Nanobody variants against a Dickeya NIPSNAP family protein

The target is a NIPSNAP family protein from Dickeya, or one domain of it: MMSVFQLRTYTLKTAAAASQYAEIWYRHIESLKLFHIATHGVFRPQENDRQVVALVSYADGVDIQATTLAYMSSDAFHADMAGFEMAMIENVEETQLVALPASPLQ

The starting nanobody, numbered sequentially along the chain, is: DVQLVESGGGLVQPGGSLRLSCVASGFNFIFFIGGWVRQAPGKGLEWVSEIFGGRDMYYADSVKGRFAISRDNAKNTLYLQMNRLKPEDTAVYYCARGEARTGLTDYAGQGTQVTVSS

This is the structural model for those sequences.
Amino acid sequence: MMSVFQLRTYTLKTAAAASQYAEIWYRHIESLKLFHIATHGVFRPQENDRQVVALVSYADGVDIQATTLAYMSSDAFHADMAGFEMAMIENVEETQLVALPASPLQ
Amino acid sequence: DVQLVESGGGLVQPGGSLRLSCVASGFNFIFFIGGWVRQAPGKGLEWVSEIFGGRDMYYADSVKGRFAISRDNAKNTLYLQMNRLKPEDTAVYYCARGEARTGLTDYAGQGTQVTVSS
Repeated sequence: MMSVFQLRTYTLKTAAAASQYAEIWYRHIESLKLFHIATHGVFRPQENDRQVVALVSYADGVDIQATTLAYMSSDAFHADMAGFEMAMIENVEETQLVALPASPLQ
Repeated sequence: DVQLVESGGGLVQPGGSLRLSCVASGFNFIFFIGGWVRQAPGKGLEWVSEIFGGRDMYYADSVKGRFAISRDNAKNTLYLQMNRLKPEDTAVYYCARGEARTGLTDYAGQGTQVTVSS
């Protein structure tokens, strides 16, 4: 059984929006669990104050696109996002990853 | 390269229907608000509809009950089903990414012409 990892890089239109979105990610860590999505880290790039980076994983065989849609349509997601303008998200880069042998994260 | 490409416009009689499509590339539409705006001859841009996620759909009063916005995430495509068309719906229709109702959009397509005439 192998997890599929995904690195998401969110670029926000302003540094203030990025700080706001970073705070939202504290709530996302918990709400994502309802959809069996594990968060392994949430980060701020030191040289780009408009970005938030999250590393998540899904169980093997999961339809990532369908699971993501279900999460983003849920009451939990909407509660997390209360007061935040989605239009402030400028870009979302997604990179799917598999763990190398002996990687500390499996 | 973010691109939005509209299609499905044409000439239709009053009371008729059309379905517009907007194929997105260079980004995953699931994370963004998508929408439609239109521009009638000699007029400014008018917001028509927007969608976020699978269940958040909004419409201008002038089209509510006649138009339905939807999305096929597997095809990265946004749709606008337009029913009971009126001459007043004649416009170039643009697909947009972002909050079109408030003008907070960052990408739009080249548009597709819809003409409703006898």

Every structure and outcome here is a computed prediction, and none has been tested in the laboratory.

1. What happens when the starting nanobody, our first parent, takes D56Y + D106E? Prediction: the candidate ranks far lower. In the parent, binder D56 rests against target H78 and hydrogen-bonds to it, while binder D106 only grazes target K13 and E90. Tyrosine puts a large neutral ring in place of a small acid, which may spoil the pairing with histidine. The candidate cannot be placed reliably on the target, and this comparison does not separate the replacements.

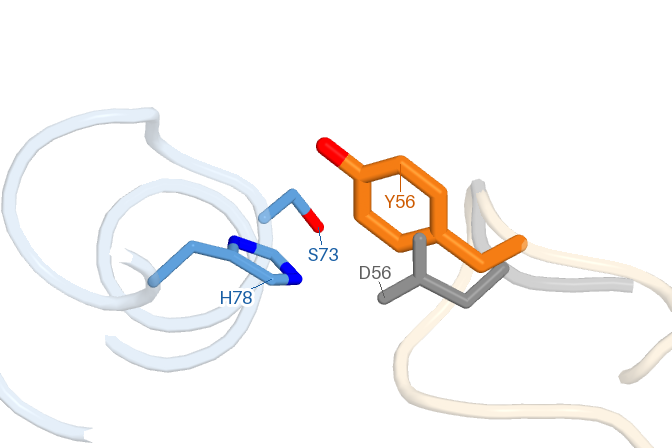
Binder D56Y is laid onto the parent's pose near target S73 and H78, with the old side chain gray, the new one orange and target residues blue. Each close-up shows one of several predicted models, with close polar atoms joined by dashes; only those that persist from model to model count as bonds in the text.

2. How does the binder respond to G53Y? Prediction: it comes out far behind the parent. Binder G53 lies just within reach of target L69 and S73, and with tyrosine there, no dependable arrangement of the complex emerges. Glycine has no side chain, so its light contact need not mean there is much free space. An aromatic ring is probably too large for this spot.

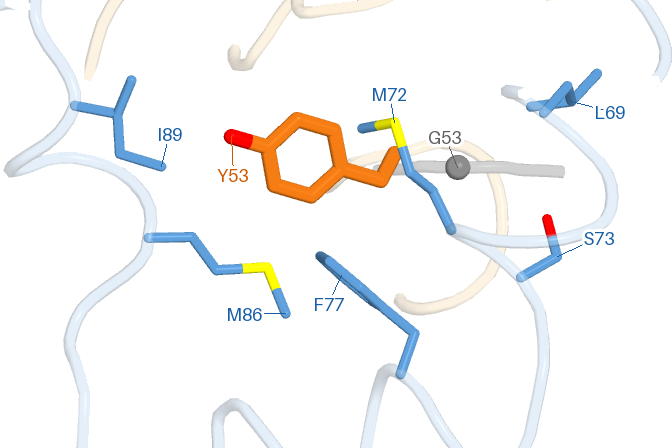
Binder G53Y is shown with target L69, M72, S73, F77, M86 and I89.

3. What does a hydroxyl on the ring do, as in F31Y? Prediction: the replacement is neutral, and the parent stays. Binder F31 nestles among target R8, T68, M72, V92 and E94. Tyrosine keeps that packing and adds hydrogen bonds to R8 and E94. Polar groups must give up water to pair at an interface, so the new bonds may only repay that cost.

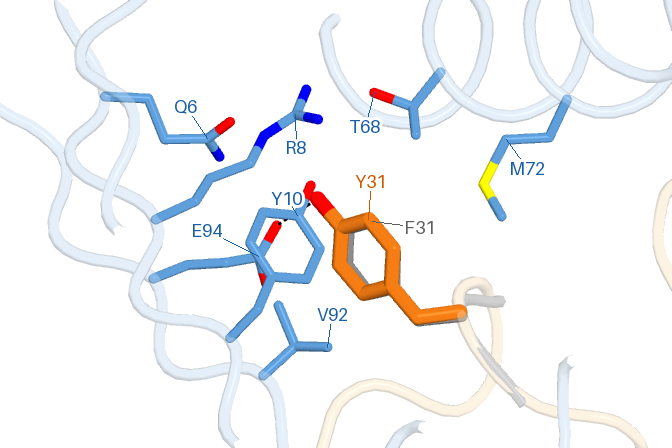
Binder F31Y appears among target residues including R8, T68, M72, V92 and E94.

4. And D106E on its own? Prediction: the candidate scores below the parent. The charge is unchanged and the side chain grows by one carbon, yet the binder's position on the target becomes uncertain. The faint contacts of binder D106 with target K13 and E90 do not explain this. The setback is smaller than in candidate 1, which suggests that D56Y does additional harm there.

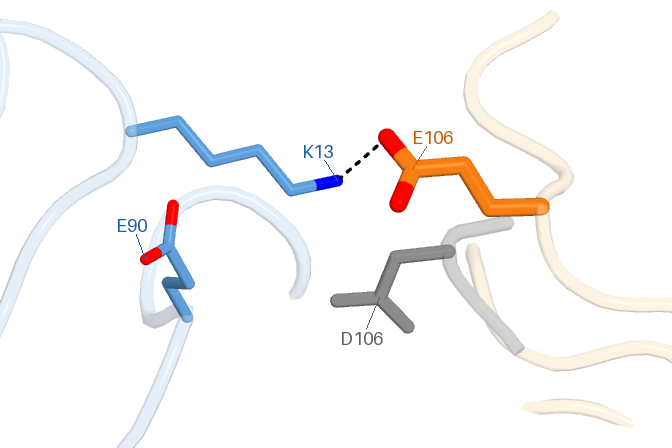
Binder D106E is drawn beside target K13 and E90.

5. What follows from exchanging one small polar residue for another with N28T? Prediction: the modelled interface deteriorates. Binder N28 hydrogen-bonds to target Q65 and E94. Threonine is shorter, branches near the backbone and offers a hydroxyl in place of an amide, so it may fail to reach those partners. The candidate's structure is too uncertain to confirm that reading.

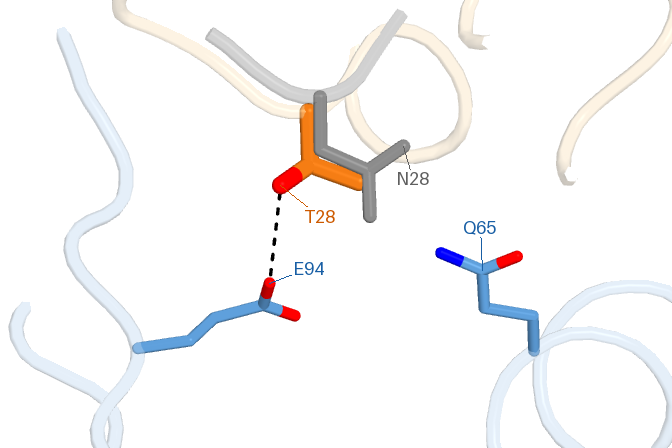
Binder N28T is shown with target Q65 and E94.

6. Where does I30Y + F32N land? Prediction: far below the parent, with no trustworthy placement on the target. In the parent, binder I30 lies against target T68 and L69, and binder F32 covers target I89, E90, N91 and V92. One replacement adds bulk against a helix, while the other removes a broad hydrophobic ring. Crowding, lost packing or both could be responsible.

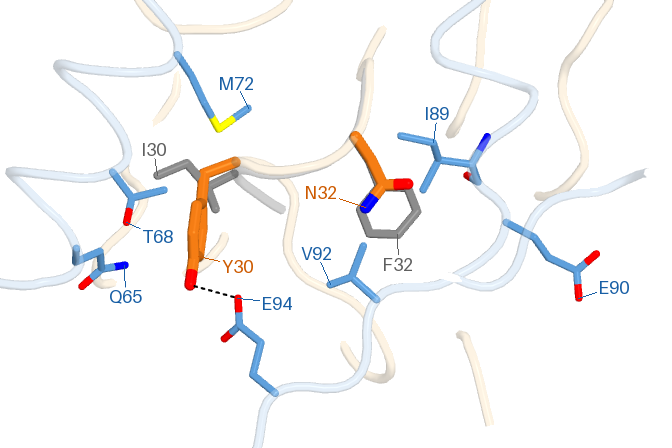
Binder I30Y + F32N is shown with target Q65, T68, M72, I89, E90, V92 and E94.

7. What about G54I + D56A? Prediction: the pair is strongly deleterious, and the binder's placement is unresolved. In the parent, the backbone of binder G54 hydrogen-bonds to target S73, and binder D56 engages target H78. Alanine cannot make the aspartate's side-chain hydrogen bond, and branched isoleucine may strain a backbone shape that glycine adopts easily. Either could account for the result.

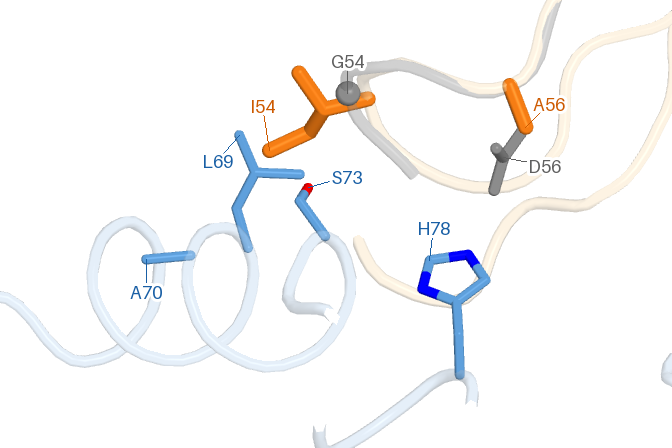
Binder G54I + D56A is laid onto the parent's pose near target L69, A70, S73 and H78.

8. Suppose both neighboring glycines change, with G53A + G54E? Prediction: the candidate comes out ahead and becomes the parent. Binder A53 now packs against target M72 and S73, where glycine made only glancing contacts. Binder E54 keeps the backbone hydrogen bond to target S73 and leans on target L69, while binder I30 gains contact with target Q65. A methyl group plausibly fills space too tight for tyrosine, and losing glycines may steady the loop, but neither replacement can be credited alone.

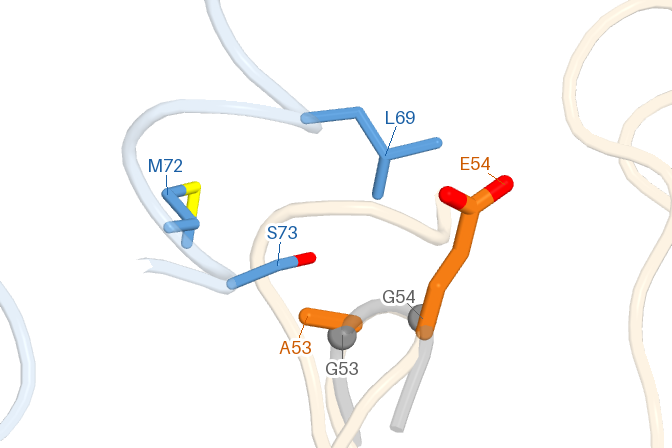
Binder G53A + G54E is drawn with target L69, M72 and S73.

9. How does this parent fare with M57I? Prediction: the candidate ranks higher, and the replacement is carried forward. Neither methionine nor isoleucine at binder position 57 makes lasting contact with the target, so the contacts offer no explanation. The less flexible isoleucine might help support the adjoining binder residues that do meet the target.

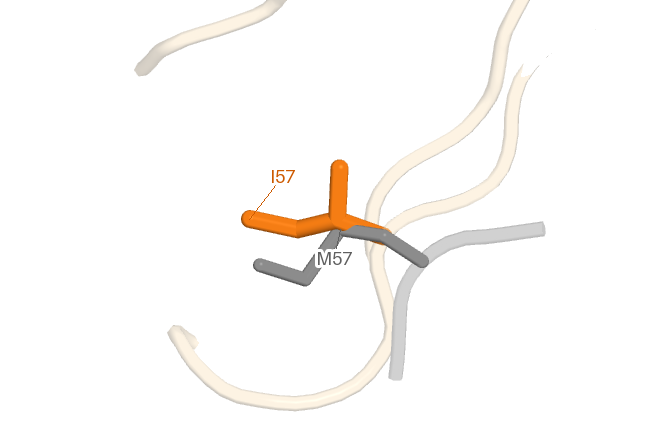
Binder M57I is shown with no target residue near enough to draw.

10. With those changes in place, what does F31Y do? Prediction: it finishes about level with the parent and is not kept. Binder Y31 still packs against target T68, M72, V92 and E94 and adds a hydrogen bond to E94, but it loses contact with target R8. Binder N28 also gives up its hydrogen bond to target Q65. The gain and the losses may roughly cancel.

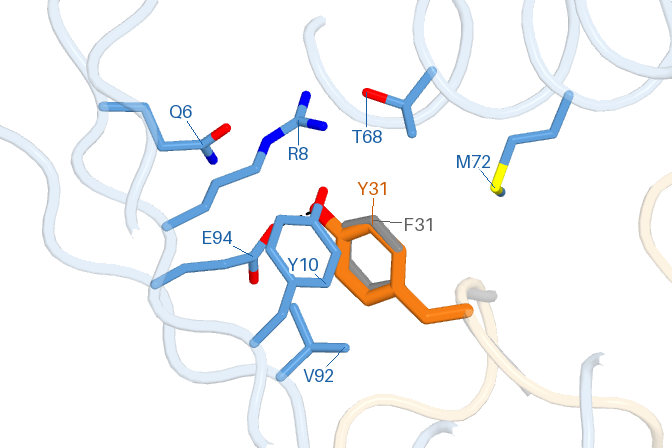
Binder F31Y is shown amid target residues including R8, T68, M72, V92 and E94.

11. What comes of moving a side-chain branch with L104I? Prediction: the ranking is essentially unchanged, and leucine stays. Either residue at binder position 104 rests on target A87. The two have the same size and similar hydrophobicity, and this contact appears indifferent to their exact shape.

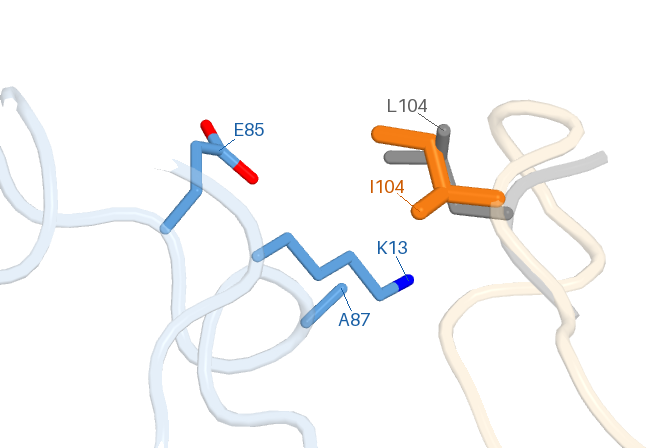
Binder L104I appears with target K13, E85 and A87.

12. How does N28T play out in the current parent? Prediction: the candidate falls behind. Binder N28 hydrogen-bonds to target Q65 and E94, whereas threonine merely brushes E94. This time the complex is clear enough to read, and it supports the inference from candidate 5 that the reach and geometry of asparagine's amide matter here.

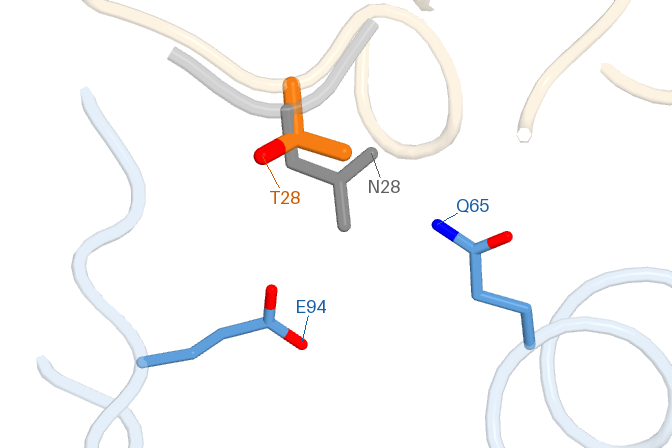
Binder N28T is drawn next to target Q65 and E94.

13. What if a flexible chain takes the place of the ring, with F31M? Prediction: the replacement is deleterious. Binder M31 retains target M72 and V92 but no longer packs against R8, T68 or E94, and binder N28 loses its hydrogen bond to target Q65. Since tyrosine is tolerated and methionine falls short, this site seems to call for a broad, flat ring as well as hydrophobicity.

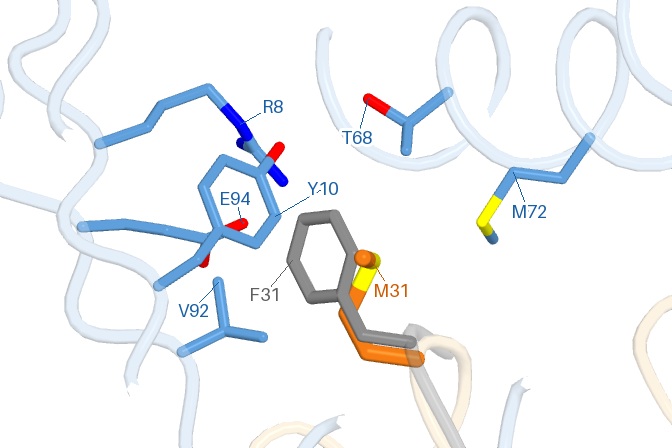
Binder F31M is shown with target R8, Y10, T68, M72, V92 and E94.

14. What is the effect of adding a long side chain with G34M? Prediction: the candidate scores above the parent and takes its place. Binder position 34 has no persistent target contact before or after, but its neighbors' contacts shift. Binder N28 gains packing against target V92 and a hydrogen bond to its backbone, while losing the bond to target Q65. Binder I30 loses contact with target M72, and binder A53 with target S73. Methionine may fill space within the nanobody and reposition its loops, although these mixed changes do not establish the cause.

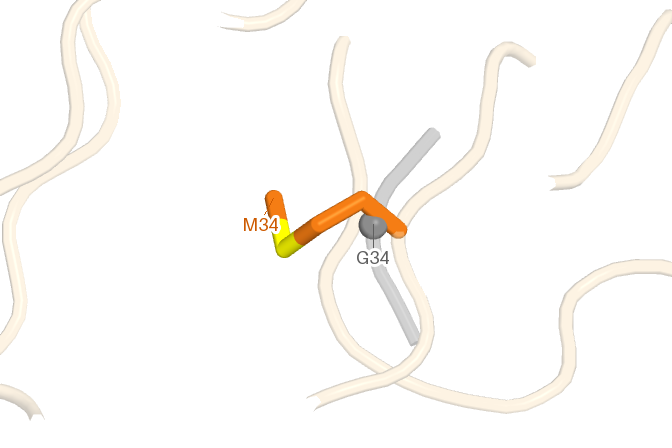
Binder G34M is shown with no target residue close enough to include.

15. How does F31Y compare now that the binder carries M34? Prediction: it again scores about the same, so phenylalanine remains. Binder Y31 trades packing against target R8 for a hydrogen bond to target E94, and binder N28 stops packing against target V92. In each parent where it is tried, the hydroxyl finds a partner without lifting the ranking.

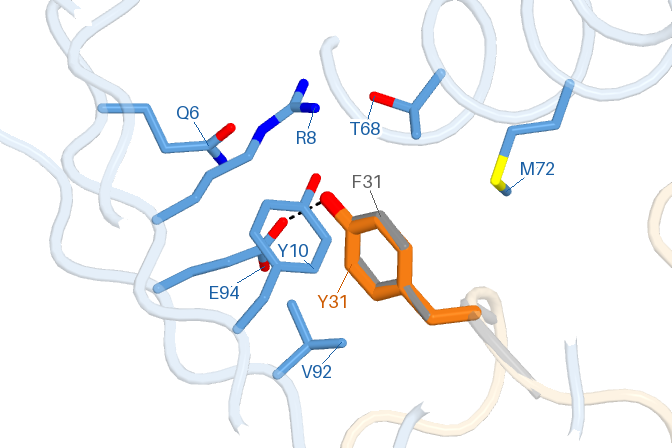
Binder F31Y is drawn with target residues including R8, T68, M72, V92 and E94.

16. What does a positive charge bring, through T102R? Prediction: the candidate roughly ties with the parent and is set aside. Binder T102 has no regular partner on the target, whereas arginine forms a salt bridge with target E85. Binder E99 also gains a hydrogen bond to the backbone of target M86. The cost of immobilizing a long side chain and stripping water from the charges may offset these additions.

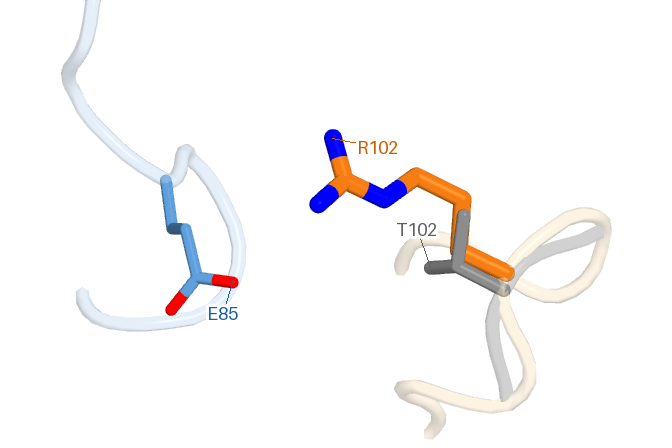
Binder T102R is shown beside target E85.

17. Where does F32Y + E99R rank? Prediction: about even with the parent, which is retained. Binder E99 sits near the like charge of target E85, and arginine turns that into a salt bridge with packing, while binder L104 also gains contact with E85. Binder Y32 hydrogen-bonds to target N91 and the backbone of V92, but gives up phenylalanine's packing along target I89 to V92. Binder N28 loses its hold on target V92 as well. Better charge pairing could be balancing poorer packing, or each replacement could be neutral.

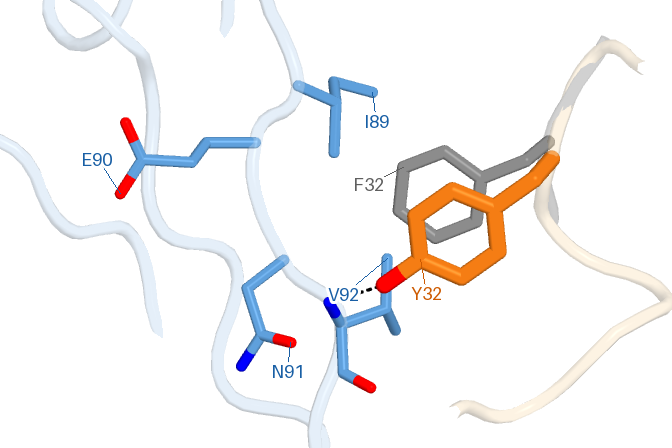
Binder F32Y is shown with target I89, E90, N91 and V92.

The best design overall is candidate 14, which carries G34M + G53A + G54E + M57I. It ranks far above the start, and its interface is predicted with confidence. Its sequence is: DVQLVESGGGLVQPGGSLRLSCVASGFNFIFFIMGWVRQAPGKGLEWVSEIFAERDIYYADSVKGRFAISRDNAKNTLYLQMNRLKPEDTAVYYCARGEARTGLTDYAGQGTQVTVSS

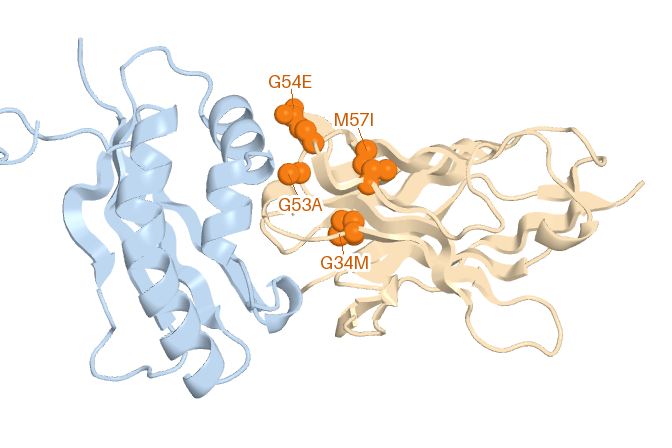
The whole final complex shows the target in pale blue and the binder in pale orange, with side chains that differ from the start as orange spheres.

What, then, does this target want from a binder? The predictions favor a hydrophobic center with an aromatic ring at binder position 31, either phenylalanine or tyrosine, against target T68, M72, V92 and E94. Around it, binder I30 meets target Q65 and L69, binder F32 covers target I89 to V92, binder I33 touches target M86, and binder F52 lies on target M72, F77 and M86. None of these surrounding positions is varied alone, so their roles are inferred mainly from the modelled contacts.

Near target L69, M72 and S73, the predictions favor a small alanine at binder position 53 together with glutamate at 54. Among the binder's polar residues, they favor keeping N28 for target E94 and V92, D106 for target K13, with which it forms a salt bridge in the final model, and probably D56 for target H78. That model also pairs binder R55 with target D75, and binder R97 with the backbone of target E90. Binder M34 and I57 are preferred even without steady target contact.

The predictions argue against a bulky ring at binder position 53, methionine at 31, threonine at 28 and glutamate at 106, and against the combinations D56Y + D106E, I30Y + F32N and G54I + D56A. Extra hydrogen bonds from binder position 31 and salt bridges to target E85 come with no clear gain, so the favored design is one that preserves its close packing and the side-chain lengths of its polar contacts.